The starting design is a nanobody that sits against bacterial thioredoxin, with its CDR3 loop lying along the target's surface loops and its framework adding contacts alongside. All structures and binding outcomes here are inferred by computation, not observed in experiments.

Target sequence: MSANVTDVTDATFDTQVLKSDVPVLVDFWAEWCGPCKALAPHVHAVADEHAGKLKVVKLDIQTNQRSAMGNRVSSIPTLIVFKGGREVARQTGAAGGLQAIRRLVSSHV

Starting nanobody: EVQLVESGGGLVQTGDSLRLSCAASGSVTTIDVSAWFRQAPGKQRELVARVNKDGGTKYADFAKVRFTISRDTAKQTVYLQMSSLRPEDTAVYYCAVLQRLRLYWGQGTQVTVSS

The predicted pose of the binder on its target:
Amino acid sequence: MSANVTDVTDATFDTQVLKSDVPVLVDFWAEWCGPCKALAPHVHAVADEHAGKLKVVKLDIQTNQRSAMGNRVSSIPTLIVFKGGREVARQTGAAGGLQAIRRLVSSHV
Amino acid sequence: EVQLVESGGGLVQTGDSLRLSCAASGSVTTIDVSAWFRQAPGKQRELVARVNKDGGTKYADFAKVRFTISRDTAKQTVYLQMSSLRPEDTAVYYCAVLQRLRLYWGQGTQVTVSS
């Protein structure tokens, strides 16, 4: 378990994501989603690369459907960058691996 | 789009059995995972059971002995057979399917177990 990627829930989304003092990358995933699991090492790598400058969290859409619906997430994996309480970038799918995630966050950190 | 309709819920007594059904329609091609979840008042939604397209299953600990998930691929229907029901099984039960990386949910069916 990486100390730089933590779980969030419907109960903690507001405080951990929307009210965060730093940009937040949210990994919307599900345990039985193969591509989601394949993407996870890349998400951890980005979290480690930006420790202190970017908060990285994951949200299980099976059990946290309020946050998933509220952010219009119906496909997984989906990665969303939040800054100042607002979505500033989004990637649907796992295409492009680590470099795609690096690009997704680069202009916001 | 895939539509899911749950049925079979209701008010029952402790010790009763129920069979929940979830019919899938619309743009159904090959469903990768079918699952049942439940959500009791004030609690987070939790997995009850799932079945993969290859027939592999997983059950939550509370469900392993008393509940059985199955599916009829010809009818595009997934079932949850619930036996020996207890008041703590009271919840809205939701069907979910994963198809082409998209997660679809039904609207839920209420199961209420009185003591």

Numbering is sequential along each chain, rather than following an antibody scheme. In CDR3, Leu101 and Leu103 form backbone-to-backbone hydrogen bonds with target Ile76 and Ser74, respectively, and Arg102 also bonds to Ser74. The binder's Val33, Arg50, Leu98 and Leu103 gather around target Trp32, and Arg50 forms a salt bridge with target Glu31. Framework residues Phe37, Gln44 and Arg45 meet the target from Gln62 to Gln65.

Mutations are always in the binder. Each design is made from and compared with the reference, the best design so far.

What happens with L98Y and L103I, where Leu98 touches target Trp32 and Ile76, and Leu103 touches Trp32 and Ile61? Predicted affinity rises, and this design becomes the reference. Tyr98 keeps both contacts, adds target Cys33 and hydrogen-bonds to the Ile76 backbone, while Ile103 trades Trp32 for Ile76. A ring with a polar tip plausibly suits this spot, though either mutation could contribute.

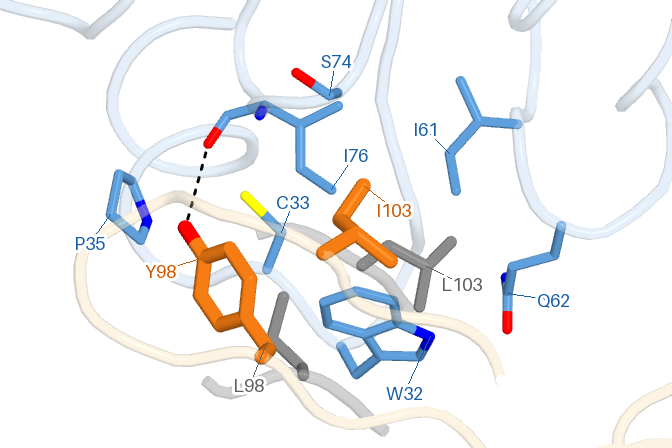
L98Y and L103I near target Trp32, Cys33, Ile61 and Ile76, with old side chains gray, new ones orange and target residues blue. In every panel, a dashed line is a polar contact in that particular model; only those that persist from model to model count as bonds in the text.

How do Y98W, L101V and R102Y fare? Tyr98 holds the contacts just described, Leu101 rests on target Pro35, and Arg102 now only grazes Ser74 and Ser75. The design ranks far worse, with no reliable pose. Tryptophan may be too bulky to replace tyrosine, but the three effects cannot be separated.

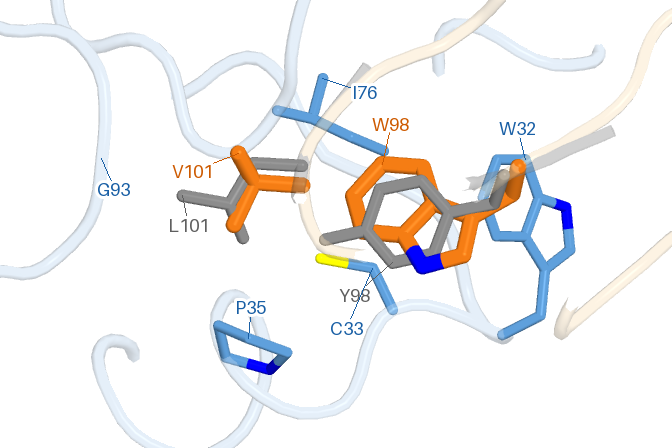
Y98W and L101V near target Trp32, Pro35 and Ile76.

What of L101K and I103A, replacing the side chains against target Pro35 and against Ile61 and Ile76? The pair scores far below the reference, and its placement is uncertain. Alanine probably leaves nonpolar surface uncovered, and lysine's charge may also be unwelcome.

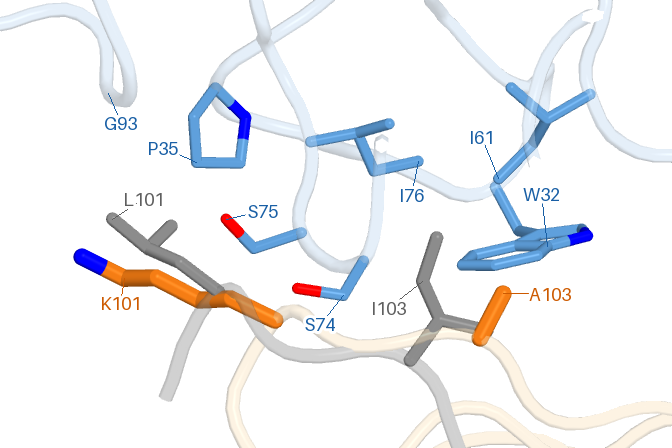
L101K and I103A near target Pro35, Ile61 and Ile76.

Where do L101V and R102M lead, given Leu101's contact with target Pro35 and Arg102's light touch on Ser74 and Ser75? Predicted affinity falls steeply, and no dependable pose emerges. Valine, branched beside the backbone, might fit Pro35 poorly.

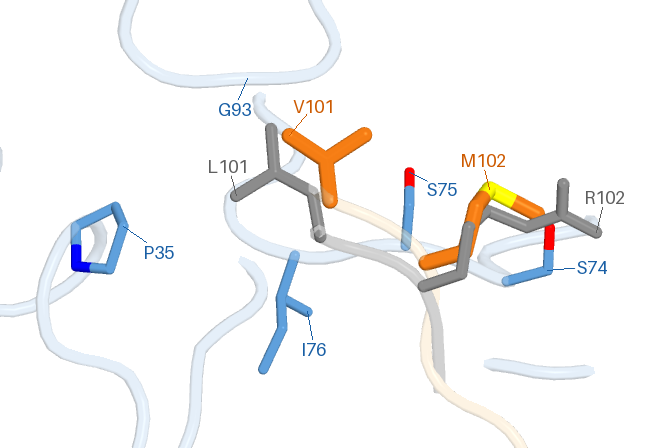
L101V and R102M near target Pro35, Ser74 and Ser75.

How does L101V do with R50H and I103L? Besides Leu101 on target Pro35, this changes Arg50, which meets Glu31 and Trp32, and Ile103, which meets Ile61 and Ile76. It ranks worse, without a trustworthy pose. Histidine is shorter than arginine and mostly neutral, so the salt bridge may be lost.

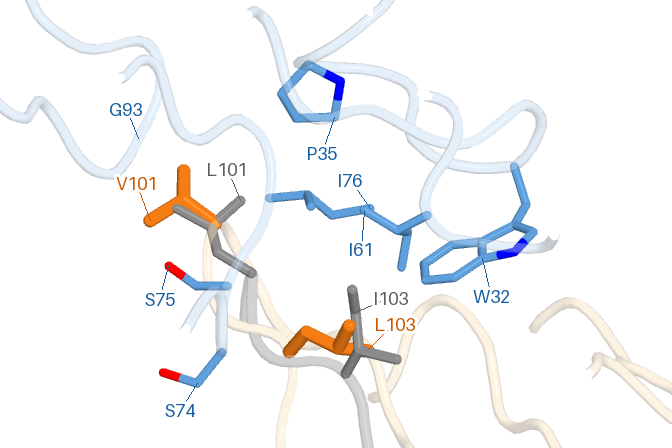
L101V and I103L near target Pro35, Ile61 and Ile76.

What follows from R50Y, Y98F and R102L? Arg50 pairs with target Glu31, Tyr98 bonds to Ile76, and Arg102 brushes Ser74 and Ser75. The result scores far below the reference and cannot be placed confidently. Losing both Arg50's charge and Tyr98's hydroxyl is a plausible cause.

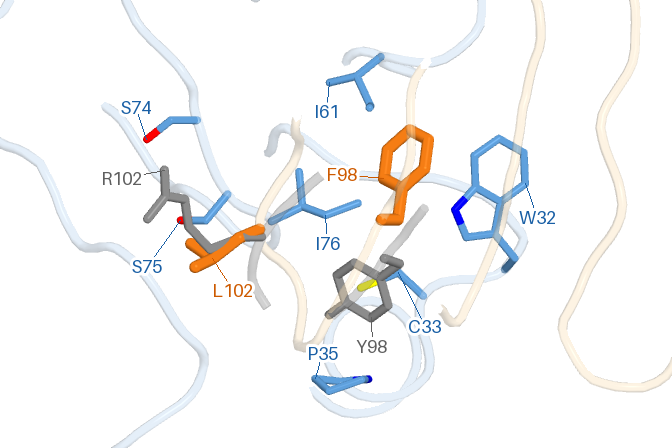
Y98F and R102L near target Trp32, Ser74 and Ile76.

Next come V33M, Y98I and L101H: what happens when Val33 on target Trp32, Tyr98 on Trp32, Cys33 and Ile76, and Leu101 on Pro35 all change? Predicted affinity falls. Met33 and His101 preserve their predecessors' contacts, but Ile98 reaches only Trp32, the likeliest cost. Arg102 regains its bond to target Ser74, while Arg50 leaves Trp32 and Ile103 leaves Ile76.

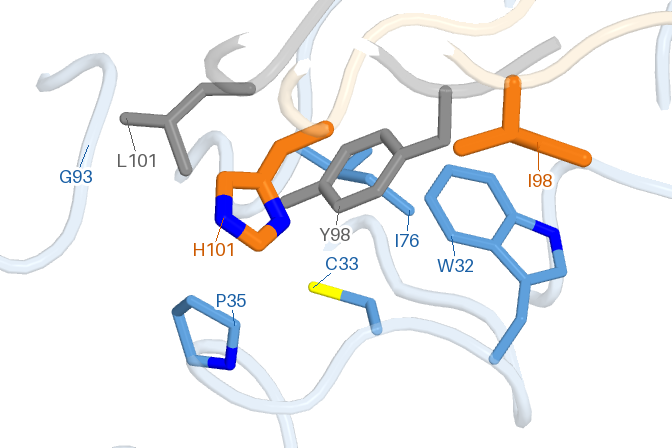
Y98I and L101H near target Trp32, Pro35 and Ile76.

How does V33M fare with R100G and L101E? Val33 touches target Trp32, Leu101 touches Pro35, and Arg100 has no steady partner. This design ranks far better and becomes the reference. The mutated positions keep the same contacts, so these do not explain the gain. Elsewhere, framework Phe37, Arg45 and Leu47 pick up target Gln65, Met69 and Gln62, respectively, while Ile103 loses Ile61. Glycine's flexibility or the reduced positive charge might help the binder settle.

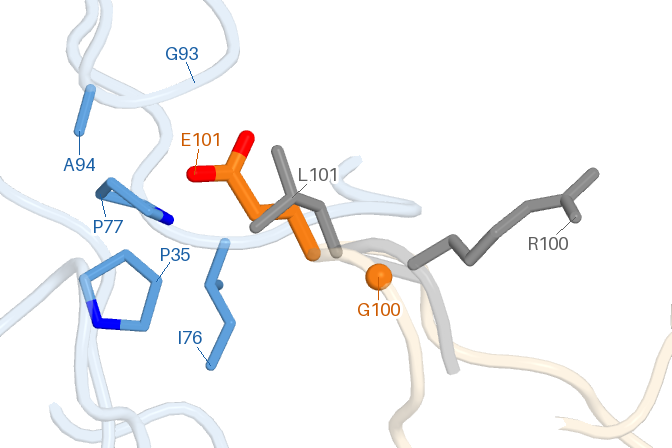
R100G and L101E near target Pro35, Ile76 and Pro77.

What do K58R and R102Y do, when Lys58 only skims target Gln62 and Arg102 skims Ser74 and Ser75? The design scores below the reference. Arg58 remains marginal and Tyr102 settles against Ser75, so the contacts offer no clear reason for the decline.

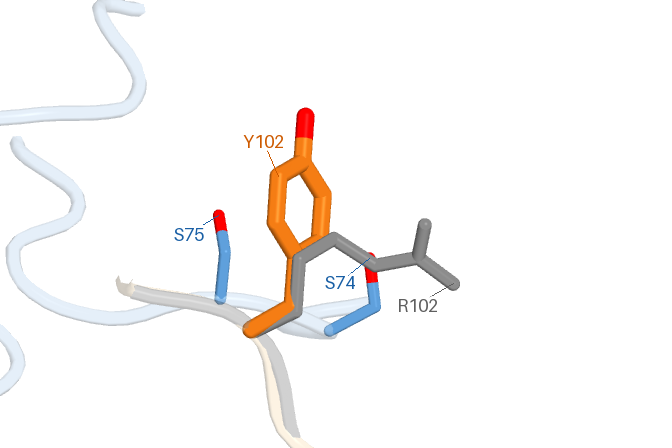
R102Y beside target Ser74 and Ser75.

And R50N with Y98E, replacing the partner of target Glu31 and the ring against Trp32, Cys33 and Ile76? Predicted affinity falls sharply, leaving no credible pose. Asparagine cannot form the salt bridge, and glutamate probably suits the ring's nonpolar surroundings poorly.

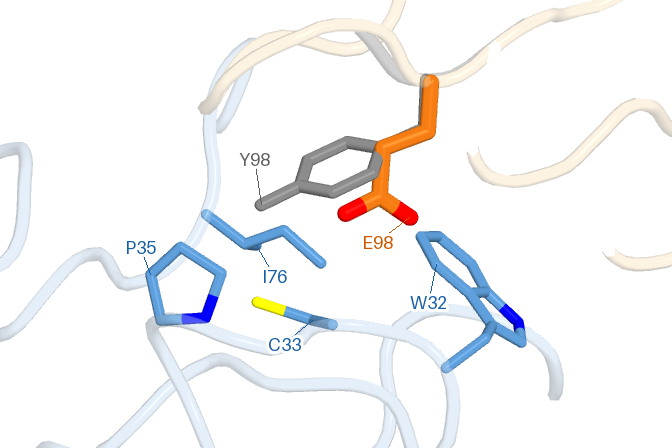
Y98E, laid onto the reference pose, near target Trp32, Cys33 and Ile76.

What comes of E101Q and I103W, where Glu101 lies on target Pro35 and Ile103 on Ser74 and Ile76? They rank far worse, and the pose is unresolved. Tryptophan could crowd the backbone pairing with Ser74, though losing Glu101's charge may matter too.

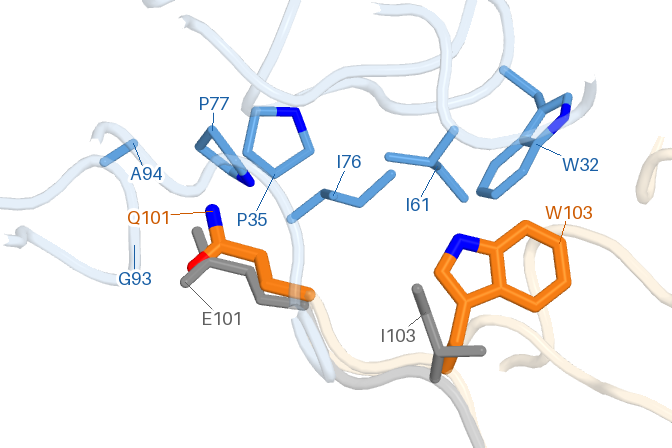
E101Q and I103W, laid onto the reference pose, near target Pro35, Ile61 and Ile76.

How does E101Q do with Y98V, changing the residue on target Pro35 and the ring spanning Trp32, Cys33 and Ile76? This design scores far below the reference. Gln101 retains its contacts, but Val98 touches only Trp32. The binder shifts, exchanging its recent framework contacts for others with target Thr63 and Gln65. Valine seems too short to do tyrosine's work.

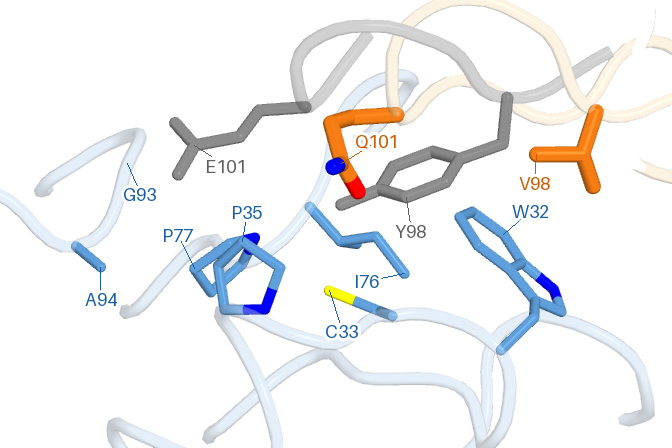
Y98V and E101Q near target Trp32, Pro35 and Ile76.

What about Y98F and E101L, given Tyr98's bond to target Ile76 and Glu101's contact with Pro35? Predicted affinity falls a long way, and no firm pose is found. Leu101 supported a pose in earlier references, which casts suspicion on the missing hydroxyl, but the return to leucine may itself be costly.

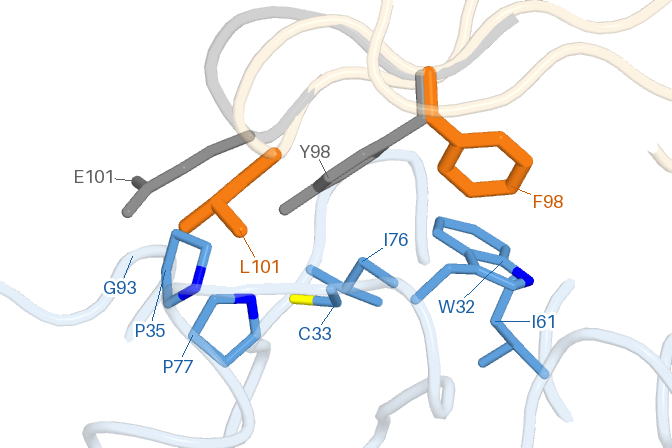
Y98F and E101L, laid onto the reference pose, near target Trp32, Pro35 and Ile76.

Where do M33V, Y98M and R102T leave the design? Met33 and Tyr98 both touch target Trp32, while Arg102 hardly meets Ser74 and Ser75. It ranks far worse, with its placement in doubt. Methionine lacks tyrosine's flat ring and hydroxyl, which may account for part of the loss.

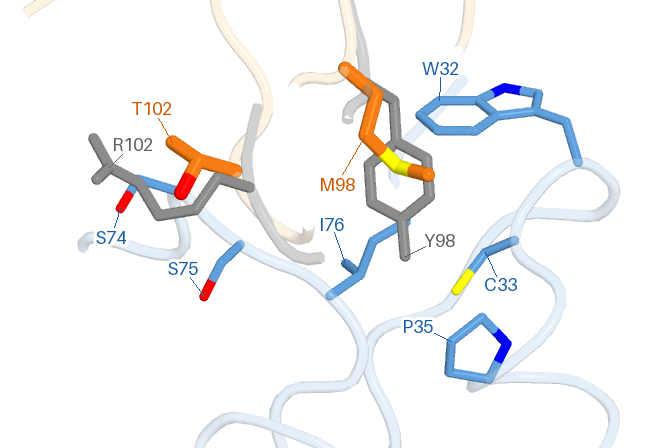
Y98M and R102T near target Trp32, Ser74 and Ile76.

How do R50Y and Y98L fare, replacing two neighbours of target Trp32 that also bond to Glu31 and Ile76? They score far below the reference, with no convincing pose. Leu98 had a pose in the starting design alongside Arg50, so removing both polar links together may be the problem.

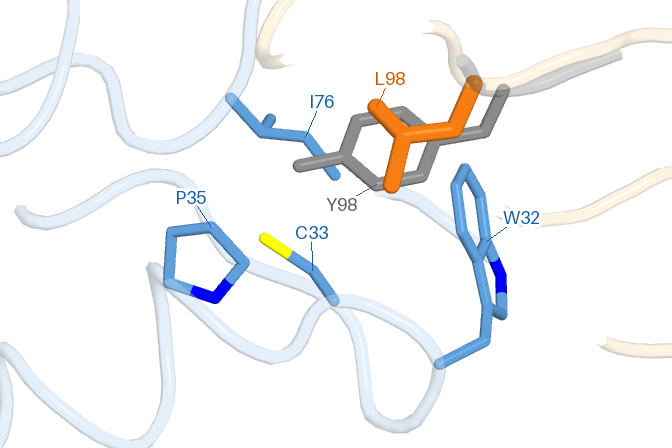
Y98L near target Trp32, Cys33 and Ile76.

What results from R102S and I103L, where Arg102 grazes target Ser74 and Ser75, and Ile103 lies against Ser74 and Ile76? Predicted affinity rises, making this the reference. Ser102 stays peripheral. Leu103 keeps its packing and backbone bond with Ser74 and swaps Ile76 for Trp32 and Ile61. Leucine may fill this space better in the present setting, although serine could share the credit.

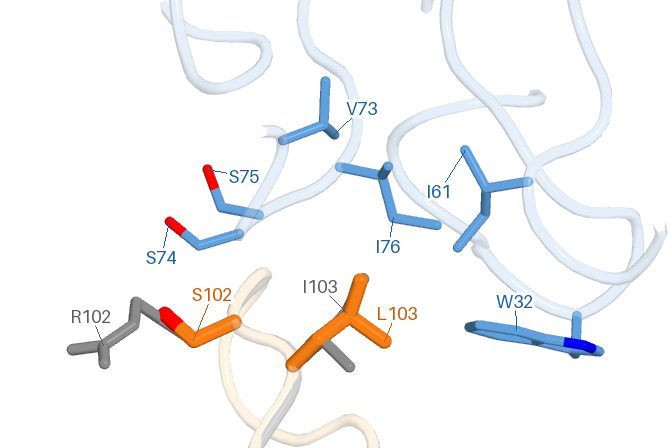
R102S and I103L near target Trp32, Ile61 and Ser74.

What happens with Y98G and E101D, changing the ring on target Trp32, Cys33 and Ile76 and the side chain on Pro35? The design ranks far worse and has no settled pose. Glycine presumably leaves a gap, and the shorter aspartate may reach Pro35 less well.

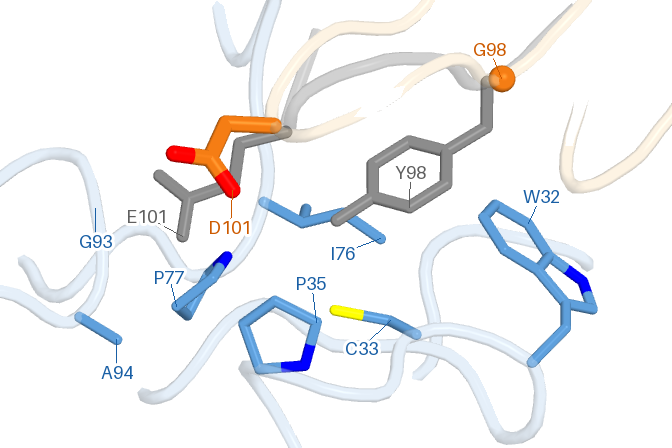
Y98G and E101D, laid onto the reference pose, near target Trp32, Pro35 and Ile76.

How do M33E, N52Q and Y98E do, when all three old residues touch target Trp32? Predicted affinity falls heavily. Glu33 and Gln52 have no steady partners, and Glu98 touches only target Pro35. The binder shifts, with Phe37 moving from target Gln65 to Trp32 and other framework contacts rearranging. Two carboxylates are probably poor company for the tryptophan and nearby target Glu31.

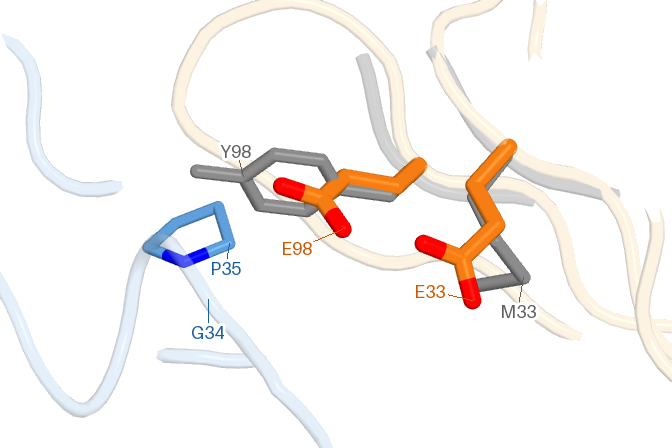
M33E and Y98E near target Gly34 and Pro35, with the old binder laid onto the new pose.

The best design overall is the reference made with R102S and I103L. It ranks far better than the start and has a confidently predicted interface. It carries V33M, L98Y, R100G, L101E and R102S, with position 103 back at leucine.

Final nanobody: EVQLVESGGGLVQTGDSLRLSCAASGSVTTIDMSAWFRQAPGKQRELVARVNKDGGTKYADFAKVRFTISRDTAKQTVYLQMSSLRPEDTAVYYCAVYQGESLYWGQGTQVTVSS

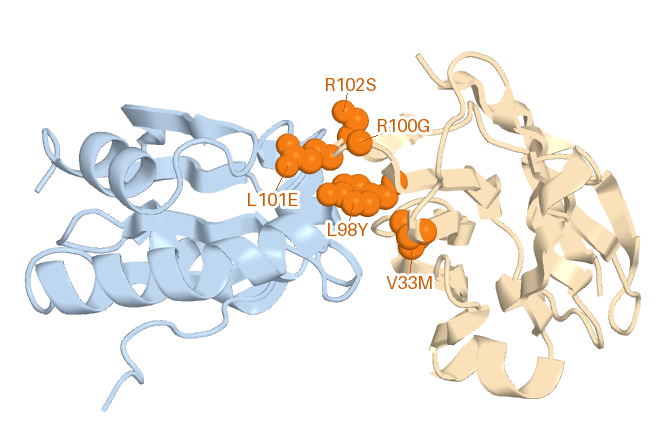
The final complex, with the target pale blue, the binder pale orange and side chains that differ from the start as orange spheres.

Against this target, the predictions favor surrounding its Trp32 with the binder's Met33, Asn52, Tyr98 and Leu103. Tyrosine at 98 both packs and bonds to the target's Ile76 backbone, and every design replacing it ranks worse, though always with other mutations present. Arginine at 50 supplies the salt bridge to target Glu31. Positions 101 and 103 pair their backbones with target Ile76 and Ser74, with glutamate favored at 101 and a medium-sized aliphatic side chain at 103. Small residues serve at 100 and 102, while framework Phe37, Gln44, Arg45, Leu47 and Trp105 cover target Gln62, Gln65, Arg66 and Met69.

The predictions argue against removing Tyr98's ring or hydroxyl, giving up Arg50, putting acids at 33 or 98, using valine at 101, or making 103 very small or very large. Because no mutation is tested alone, each of these preferences remains an inference from combinations.